# A nanobody against the strands and loops of a DUF3891 protein

An arginine closes the chain of this DUF3891 domain-containing protein from Paenibacillus, and its long, charged side chain lies in the site our nanobody covers. Around it are strands bearing glutamines and leucines, and loops studded with prolines. Every structure and outcome here is computed, and none has been tested in the lab.

The target: MIIREQAQHFIMIEQHEHARLSGEIASRLLPELFIRDTYKKDVLYAIYEHDRAWIRVDQVPIWNDKEKEPYYFVNYPYPVKLRMYQAGIEEVEEHSPYAAYLVSHHFTQFPDIQNGTDEFSIAFCEEEEHRQQRLRRAAAPQEAEVVDQHSRLLEFCDDLSLYVCMNEPGVTKQEEHPWFKNGLTQVSTADSDAPSLQAKWLDSQTIQVTPSPFAAPFQTELSYKRVSKQWIEEKGLSDAYEQTPEMKQTLLFR

The starting nanobody: QVQLVESGGGLVQAGGSLRLSCAASGFTGPINEVWWYRQAPGKEREWVAAINFRRNATWYADSVKGRFTISRDNAKNTVYLQMNSLKPEDTAVYYCNVEVLIGETESELYWGQGTQVTVSA

Folding the sequences together gives this model.
Amino acid sequence: MIIREQAQHFIMIEQHEHARLSGEIASRLLPELFIRDTYKKDVLYAIYEHDRAWIRVDQVPIWNDKEKEPYYFVNYPYPVKLRMYQAGIEEVEEHSPYAAYLVSHHFTQFPDIQNGTDEFSIAFCEEEEHRQQRLRRAAAPQEAEVVDQHSRLLEFCDDLSLYVCMNEPGVTKQEEHPWFKNGLTQVSTADSDAPSLQAKWLDSQTIQVTPSPFAAPFQTELSYKRVSKQWIEEKGLSDAYEQTPEMKQTLLFR
Amino acid sequence: QVQLVESGGGLVQAGGSLRLSCAASGFTGPINEVWWYRQAPGKEREWVAAINFRRNATWYADSVKGRFTISRDNAKNTVYLQMNSLKPEDTAVYYCNVEVLIGETESELYWGQGTQVTVSA
């Protein structure tokens, strides 16, 4: 679950909805960024499905008594989260072994997982490295530069979707979430020294990425819930979440 | 100092045509994109058409595709929106938006004051 706290509400966005937005972003990228069409379906599947592990748990969000908020994807309990990620990677593998490689690699690159010293992080990384070696041999492109480019596309689409989800629509550059202050992952294949891509809200519906990686501007939607803090207190988080109607935000990427 | 002068709005019957103009001057960097937006009373502002100068590309919202054409005249430094087969649903204030590059990853946006288009049934 992605959350933003407001005075009287939590904005709650399911991880799989964020992943769907990541996939919509990827589907509109300049075709040359995929290098060739052979693996494009697998790359799109990886991006659309990279957070499928969260589908069930986000239907029953859990209250964090210590922080006085719902658990969200950053602070979700580690032993549960890492097992969920492995189950999600296995589900992706049933459809596309190469997509599962990309998703597995994506999770093992998270700094908190990669640098974790607890037994769960260490075991996760070891198991997923073995999966990655097997899947790379079985299903990945032979050229490392192609695989690396696909990983950058996943990282960029994930980051841009998180940029949308983690900021109030129309936020100024000075008030943006600190994760995005240094820009987004470069996806150009032409120059390794090219500057980071910059995202900003132009208004409450419009996101600009500069320089643009898109073939054309496109419009999409993001589903979320605006959950009353008073309802959480009265009914509990699970009932408040279930009873809150889904809302949609229109997004223009230009 | 950047100046945007919009013109060509007015009252027209359904099925008619109008041509909007956006004349831009005084910018200190290259124009990258020019966008037309519209806003009807009680509705959110929506994009209509765009032209990218560097890619020489044009794009249209689905609601206007095939009826509207965006174009430029480099000699006059002007962007046009030709609106054909107008419908009552096209009634709105139309805004020109100009993006000027000020760095490799930085730009500035300039908005016109808007021009009213009214399409009668």

Numbering runs sequentially along each chain, with no antibody scheme. In the starting model, the nanobody's W35, Y37 and N97 meet that arginine, the target's R254. Its W35, W47 and W59 gather around target P217, while CDR3 reaches across to target P195, K200, L202 and Q208. Substitutions are always in the nanobody, and each mutant is built on and compared with the incumbent, the best design so far.

## Around Q208 and R254

What happens when CDR3 takes E99->H/T105->S? E99 hydrogen-bonds to the target's Q208, and T105 rests against its P195, Q198 and P211. The mutant is predicted to bind far worse, and no reliable pose emerges. Losing a carboxylate or a methyl group could each matter, but the pair cannot be separated here.

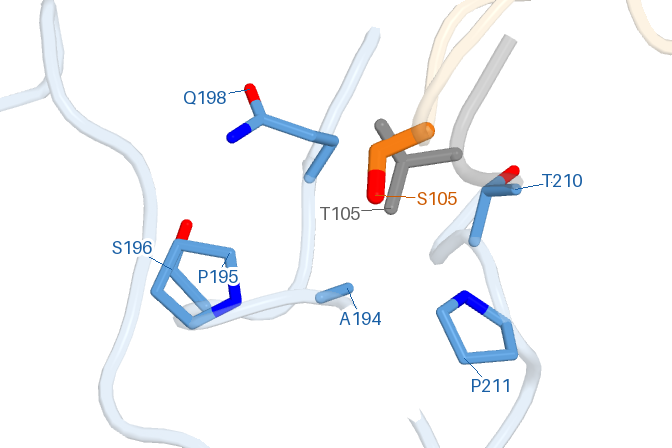
T105->S near target P195, Q198 and P211, with the old side chain in gray, the new one in orange and target residues in blue. Throughout, dashed lines are the polar contacts of just the one model drawn; the text counts only contacts that most of the models share.

How does the interface respond to aspartates, with W35->D/R55->D? W35 in CDR1 lies against target P217 and R254, and R55 in CDR2 hydrogen-bonds to the backbone of target F214 and A215. Predicted affinity is lower. The nanobody docks differently, with D35 forming a salt bridge to target R226 and D55 finding no lasting partner. Removing a broad ring and a hydrogen-bond donor together probably undermines the original pose.

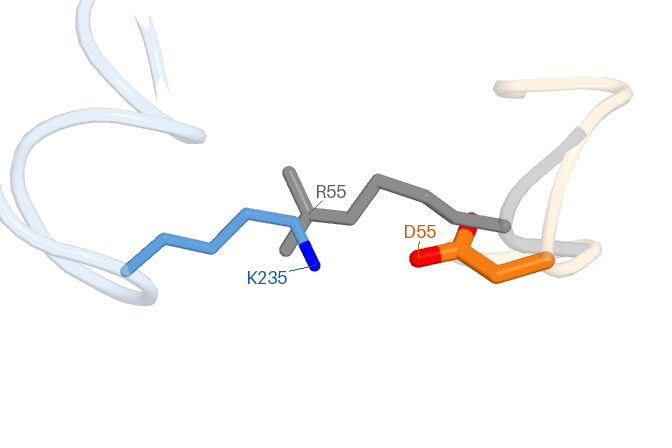
R55->D with target K235, the old binder overlaid on the new pose.

What does the neutral amide of E99->N do? The glutamate it replaces is the hydrogen-bond partner of target Q208. This mutant scores far below the incumbent. Yet N99 still bonds to Q208, and the nanobody's E33 gains a salt bridge to R254, so the contacts do not explain the drop. Glutamate's reach or charge may be what counts.

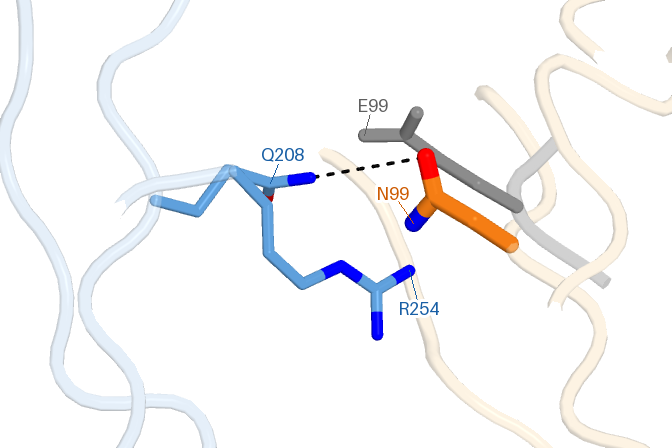
E99->N beside target Q208 and R254.

And a shorter acid in CDR1, E33->D? E33 only grazes target R254. The result is a large predicted loss, with no trustworthy placement of the nanobody. So light a contact offers little explanation, and the residue may matter for the nanobody's own shape.

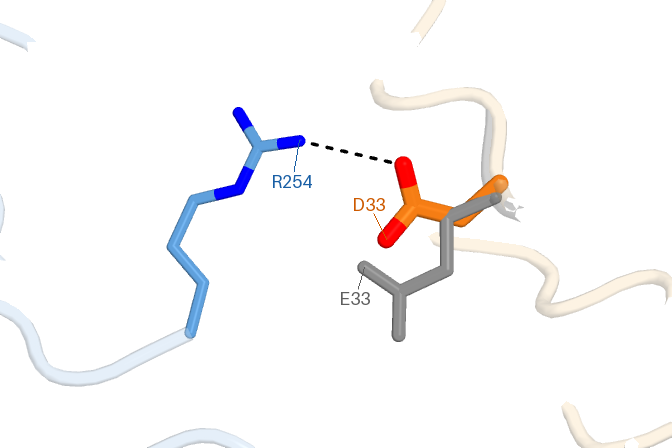
E33->D near target R254.

## The CDR2 and CDR3 loops

How does a long, positive side chain fare in S107->R? S107 uses its backbone to hydrogen-bond with target K200. The mutant comes out behind in the prediction. R107 leans on target Q208 and E99 gains a salt bridge to R254, but the K200 bond goes, as do R55's bond to F214 and T105's contact with P195. The extra bulk seems to nudge the nanobody out of its seat.

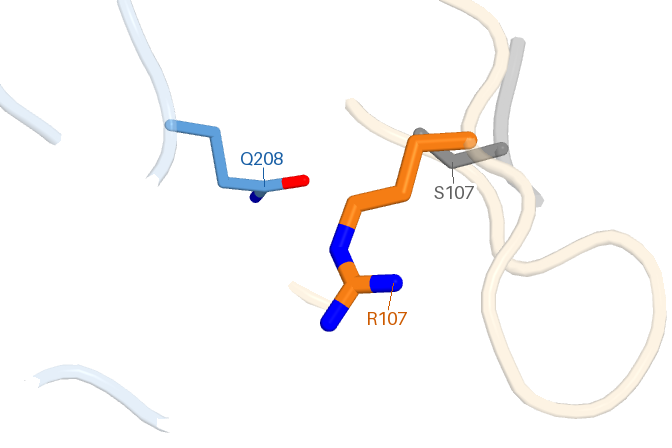
S107->R beside target Q208, the old binder overlaid on the new pose.

What about changing both loops with R55->Y/L109->Q? R55 bonds to the target backbone at F214 and A215, while L109 sits against target L202. Predicted affinity is much lower, and the model cannot settle on a pose. Tyrosine is unlikely to reproduce arginine's spread of hydrogen-bond donors, though the glutamine could also be responsible.

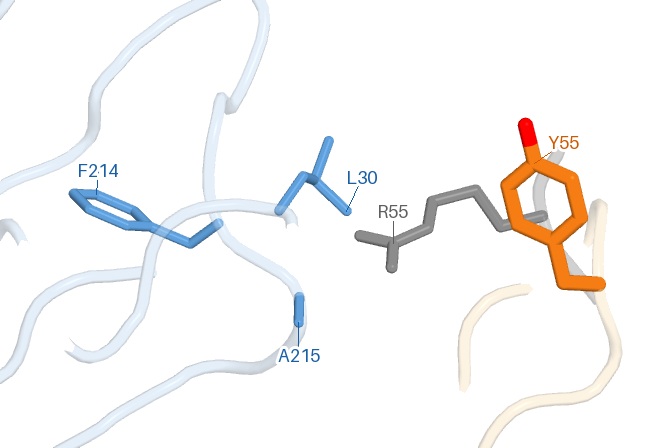
R55->Y near target L30, F214 and A215.

Where does E33->S/T105->R leave the design? E33 brushes target R254, and T105 nestles among target P195, Q198 and P211. It scores below the incumbent. S33 stays at the fringe of R254, R105 only skims P195, T210 and P211, and S107 loses its backbone bond to K200. Arginine may be too long for threonine's niche, although the missing acid could contribute.

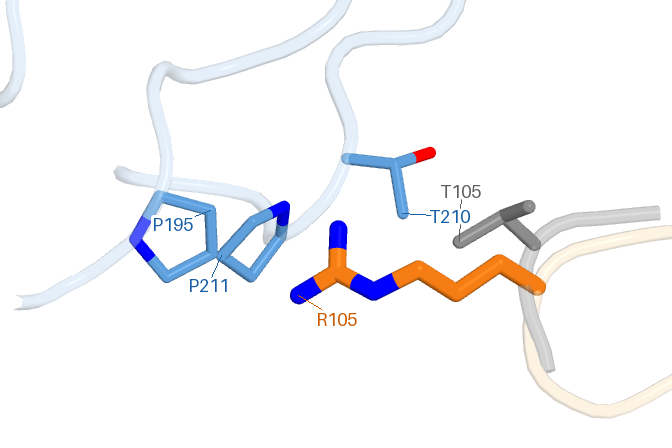
T105->R near target P195, T210 and P211, the old binder overlaid on the new pose.

What comes of R54->I/T105->N? R54 in CDR2 has no persistent contact with the target, whereas T105 touches P195, Q198 and P211. This mutant is predicted to bind better and becomes the incumbent, carrying both substitutions forward. I54 likewise has no regular partner. N105 gives up P211, keeps P195 and Q198, and adds a hydrogen bond to the backbone of target S196. A compact amide suits an exposed loop backbone, which makes it a plausible cause, but I54 may share the credit.

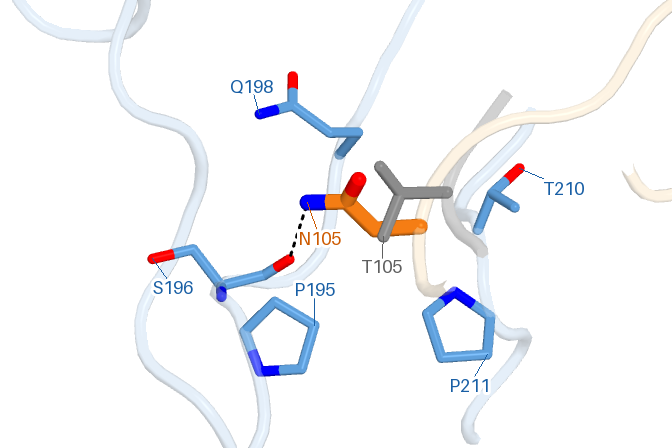
T105->N among target P195, S196, Q198 and P211.

## The patch at A216 and P217

What is the effect of a branched aliphatic side chain, W59->I? The CDR2 tryptophan covers target A216 and P217. The mutant falls far behind in the prediction. I59 touches P217 and F218, and W35 picks up target L252. However, the E44 bond to target Q205, the R55 bond to A215 and the N105 contact with Q198 all disappear. Such scattered changes suggest that the tryptophan sets the position of the whole nanobody.

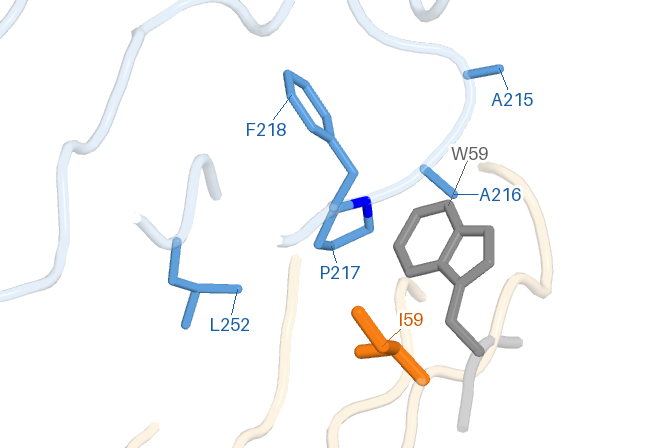
W59->I near target A216, P217 and F218.

How does another aromatic, W59->F, compare? It replaces the same broad ring over target A216 and P217. Predicted affinity is far lower. F59 keeps those contacts, but the pose shifts: R55 lets go of F214 and A215, and E104 leaves target P195. New contacts from the nanobody's E33 to R254, Y37 to L252 and E44 to T250 evidently do not compensate. The site appears to need the full size of the indole.

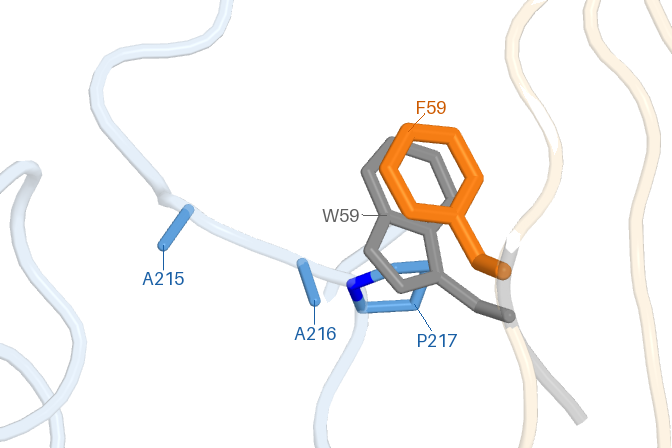
W59->F beside target A215, A216 and P217.

## CDR3 from L202 to P195

What follows from trading grease for an amide with L109->N? L109 makes a nonpolar contact with target L202. The change brings a predicted gain, and N109 joins I54 and N105 in the new incumbent. The asparagine still touches L202 and adds a hydrogen bond to target Q208, against which E99 now also settles. This spot borders both a leucine and a glutamine, and a short amide probably serves both neighbors.

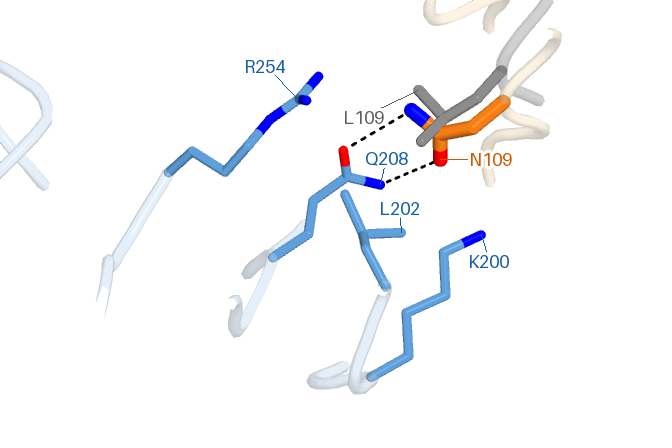
L109->N among target K200, L202 and Q208.

How does the loop take E104->P/N105->R? E104 lies against target P195, and N105 touches P195 and Q198 while bonding to the S196 backbone. The mutant is predicted to bind much worse, and its pose is uncertain. Proline restricts the backbone and arginine adds bulk, so either might distort the loop.

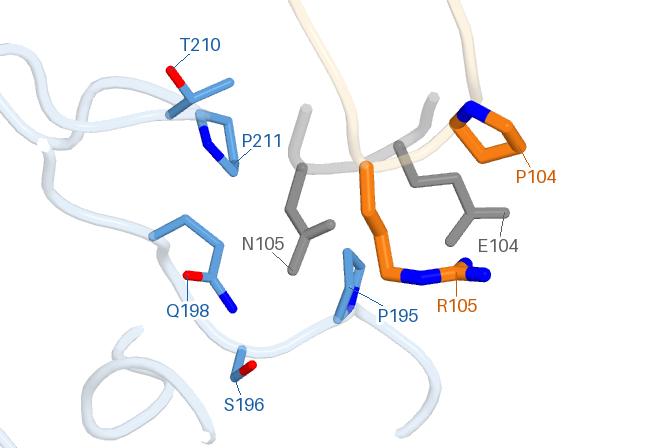
E104->P/N105->R near target P195, S196 and Q198, the mutant overlaid on the earlier design's pose.

## The proline loops and their neighboring strands

What do the nonpolar residues of W59->V/N105->M bring? W59 spans target A216 and P217, and N105 bonds to the S196 backbone beside P195 and Q198. Together they score far below the incumbent. V59 reaches only P217, and R55 loses its bonds to F214 and A215. M105 contacts P195, S196 and Q198, but its side chain cannot donate a hydrogen bond. The earlier mutants at 59 suggest that removing tryptophan could suffice, leaving methionine's share unknown.

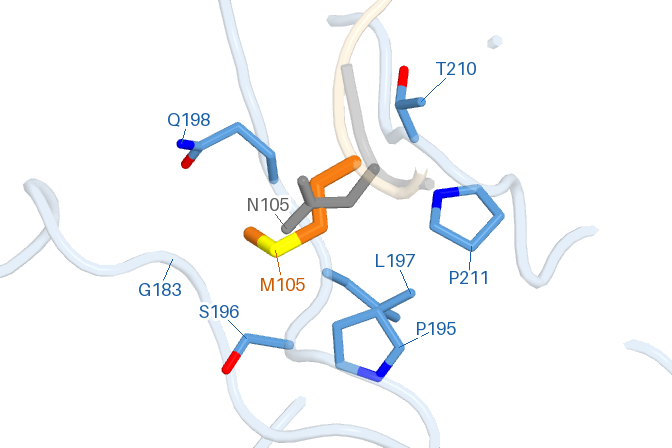
N105->M among target P195, S196 and Q198.

What about W59->G/N97->D, which removes a side chain and adds a charge? W59 covers target A216 and P217, while N97 hydrogen-bonds to target R254. The predicted loss is large. D97 forms a salt bridge with R254, the nanobody's R45 forms one with target D203, and E99 bonds to T210. But G59 has no stable contact, and R55 loses A215 while coming to rest against target L30. The vacated tryptophan site is the likely problem, and D97 cannot be judged separately.

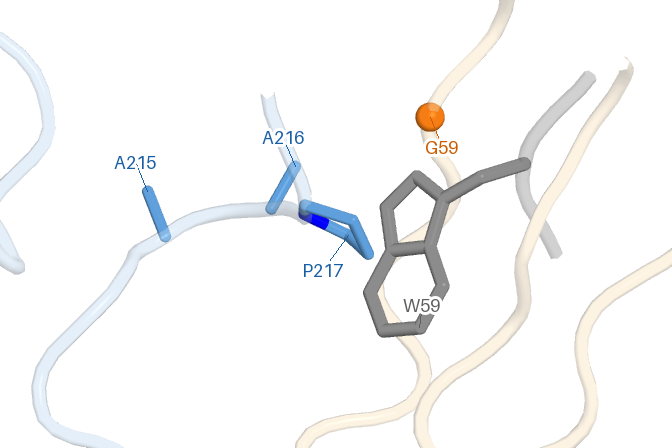
W59->G near target A215, A216 and P217.

How do the larger side chains of N105->Y/S107->R fare? N105 sits at target P195, S196 and Q198, and S107 in the incumbent bonds to both K200 and Q208. The mutant comes out far behind in the prediction, without a dependable pose. Crowding along CDR3 is a reasonable guess, since arginine at 107 was already unfavorable alone.

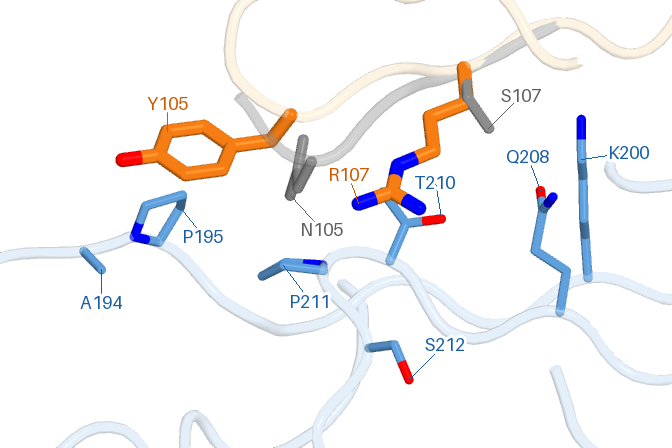
N105->Y/S107->R near target P195, K200, Q208 and T210.

What does N105->R do by itself? The asparagine touches target P195 and Q198 and bonds to the backbone of S196. The mutant is predicted to bind worse. R105 keeps Q198, hydrogen-bonds to S196 and reaches the backbone of target N182, but no longer lies against P195. A snug fit against the proline may be worth more than a distant bond from a flexible side chain.

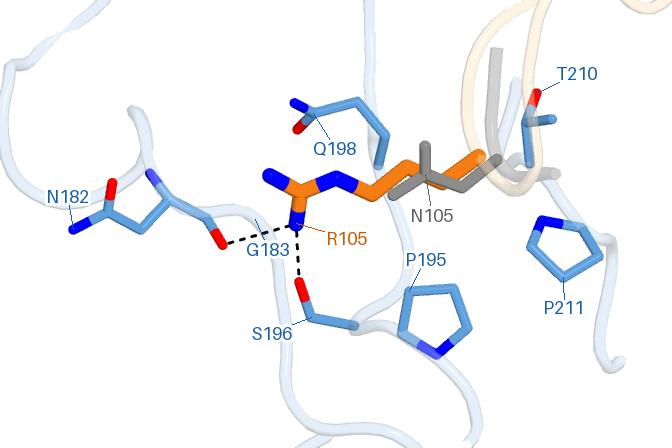
N105->R near target N182, P195, S196 and Q198.

And what of S107->K/E108->D? S107 bonds to target K200 and Q208, while E108 makes only glancing contact with K200. Predicted affinity is much lower. K107 keeps the backbone bond to K200 and touches T210 but loses Q208, and D108 has no consistent partner. E99 trades its close fit against Q208 for a salt bridge to R254. Y37 and E44 settle against L252 and Q205, while R55 loses F214 and E104 loses P195. This resembles the disturbance from arginine at 107, though D108 may add to it.

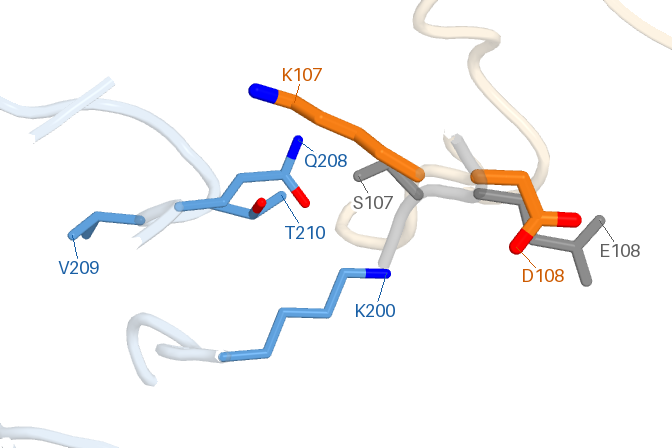
S107->K/E108->D near target K200, Q208 and T210.

## What this target wants

The best design carries R54->I/T105->N/L109->N. It is predicted to bind far better than the starting nanobody, and its interface is modelled with confidence.

Its sequence: QVQLVESGGGLVQAGGSLRLSCAASGFTGPINEVWWYRQAPGKEREWVAAINFIRNATWYADSVKGRFTISRDNAKNTVYLQMNSLKPEDTAVYYCNVEVLIGENESENYWGQGTQVTVSA

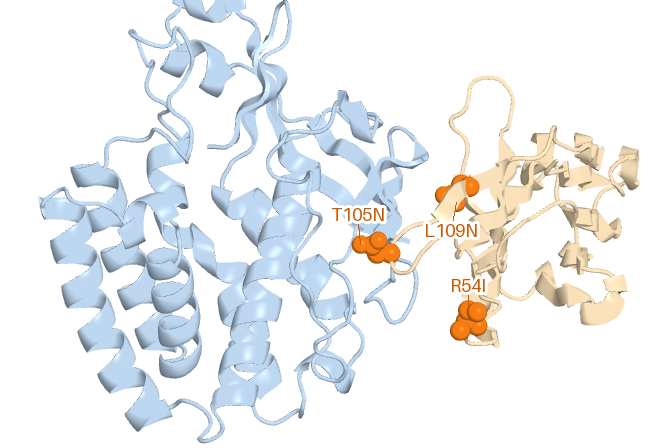
The final complex, with the target in pale blue, the nanobody in pale orange and the side chains that differ from the start as orange spheres.

The predictions favor broad aromatic cover for the target's P217, supplied by the nanobody's W35, W47 and especially W59, where even phenylalanine falls short. Nearby, R55 supplies hydrogen bonds to the target backbone at F214 and A215. Target R254 is met by W35 and the neutral polar groups of Y37 and N97, while E44 bonds to target Q205.

Along CDR3, they favor compact polar residues: N105 for the target's P195 and the S196 backbone, S107 for K200 and Q208, and N109 between L202 and Q208. Glutamate is preferred at nanobody positions 33 and 99, although the contacts do not show why.

The predictions argue against shrinking W59 and against long, positive side chains at 105 or 107. They also give little reason to chase a salt bridge to target R254, since every mutant that gained one ranked below its incumbent.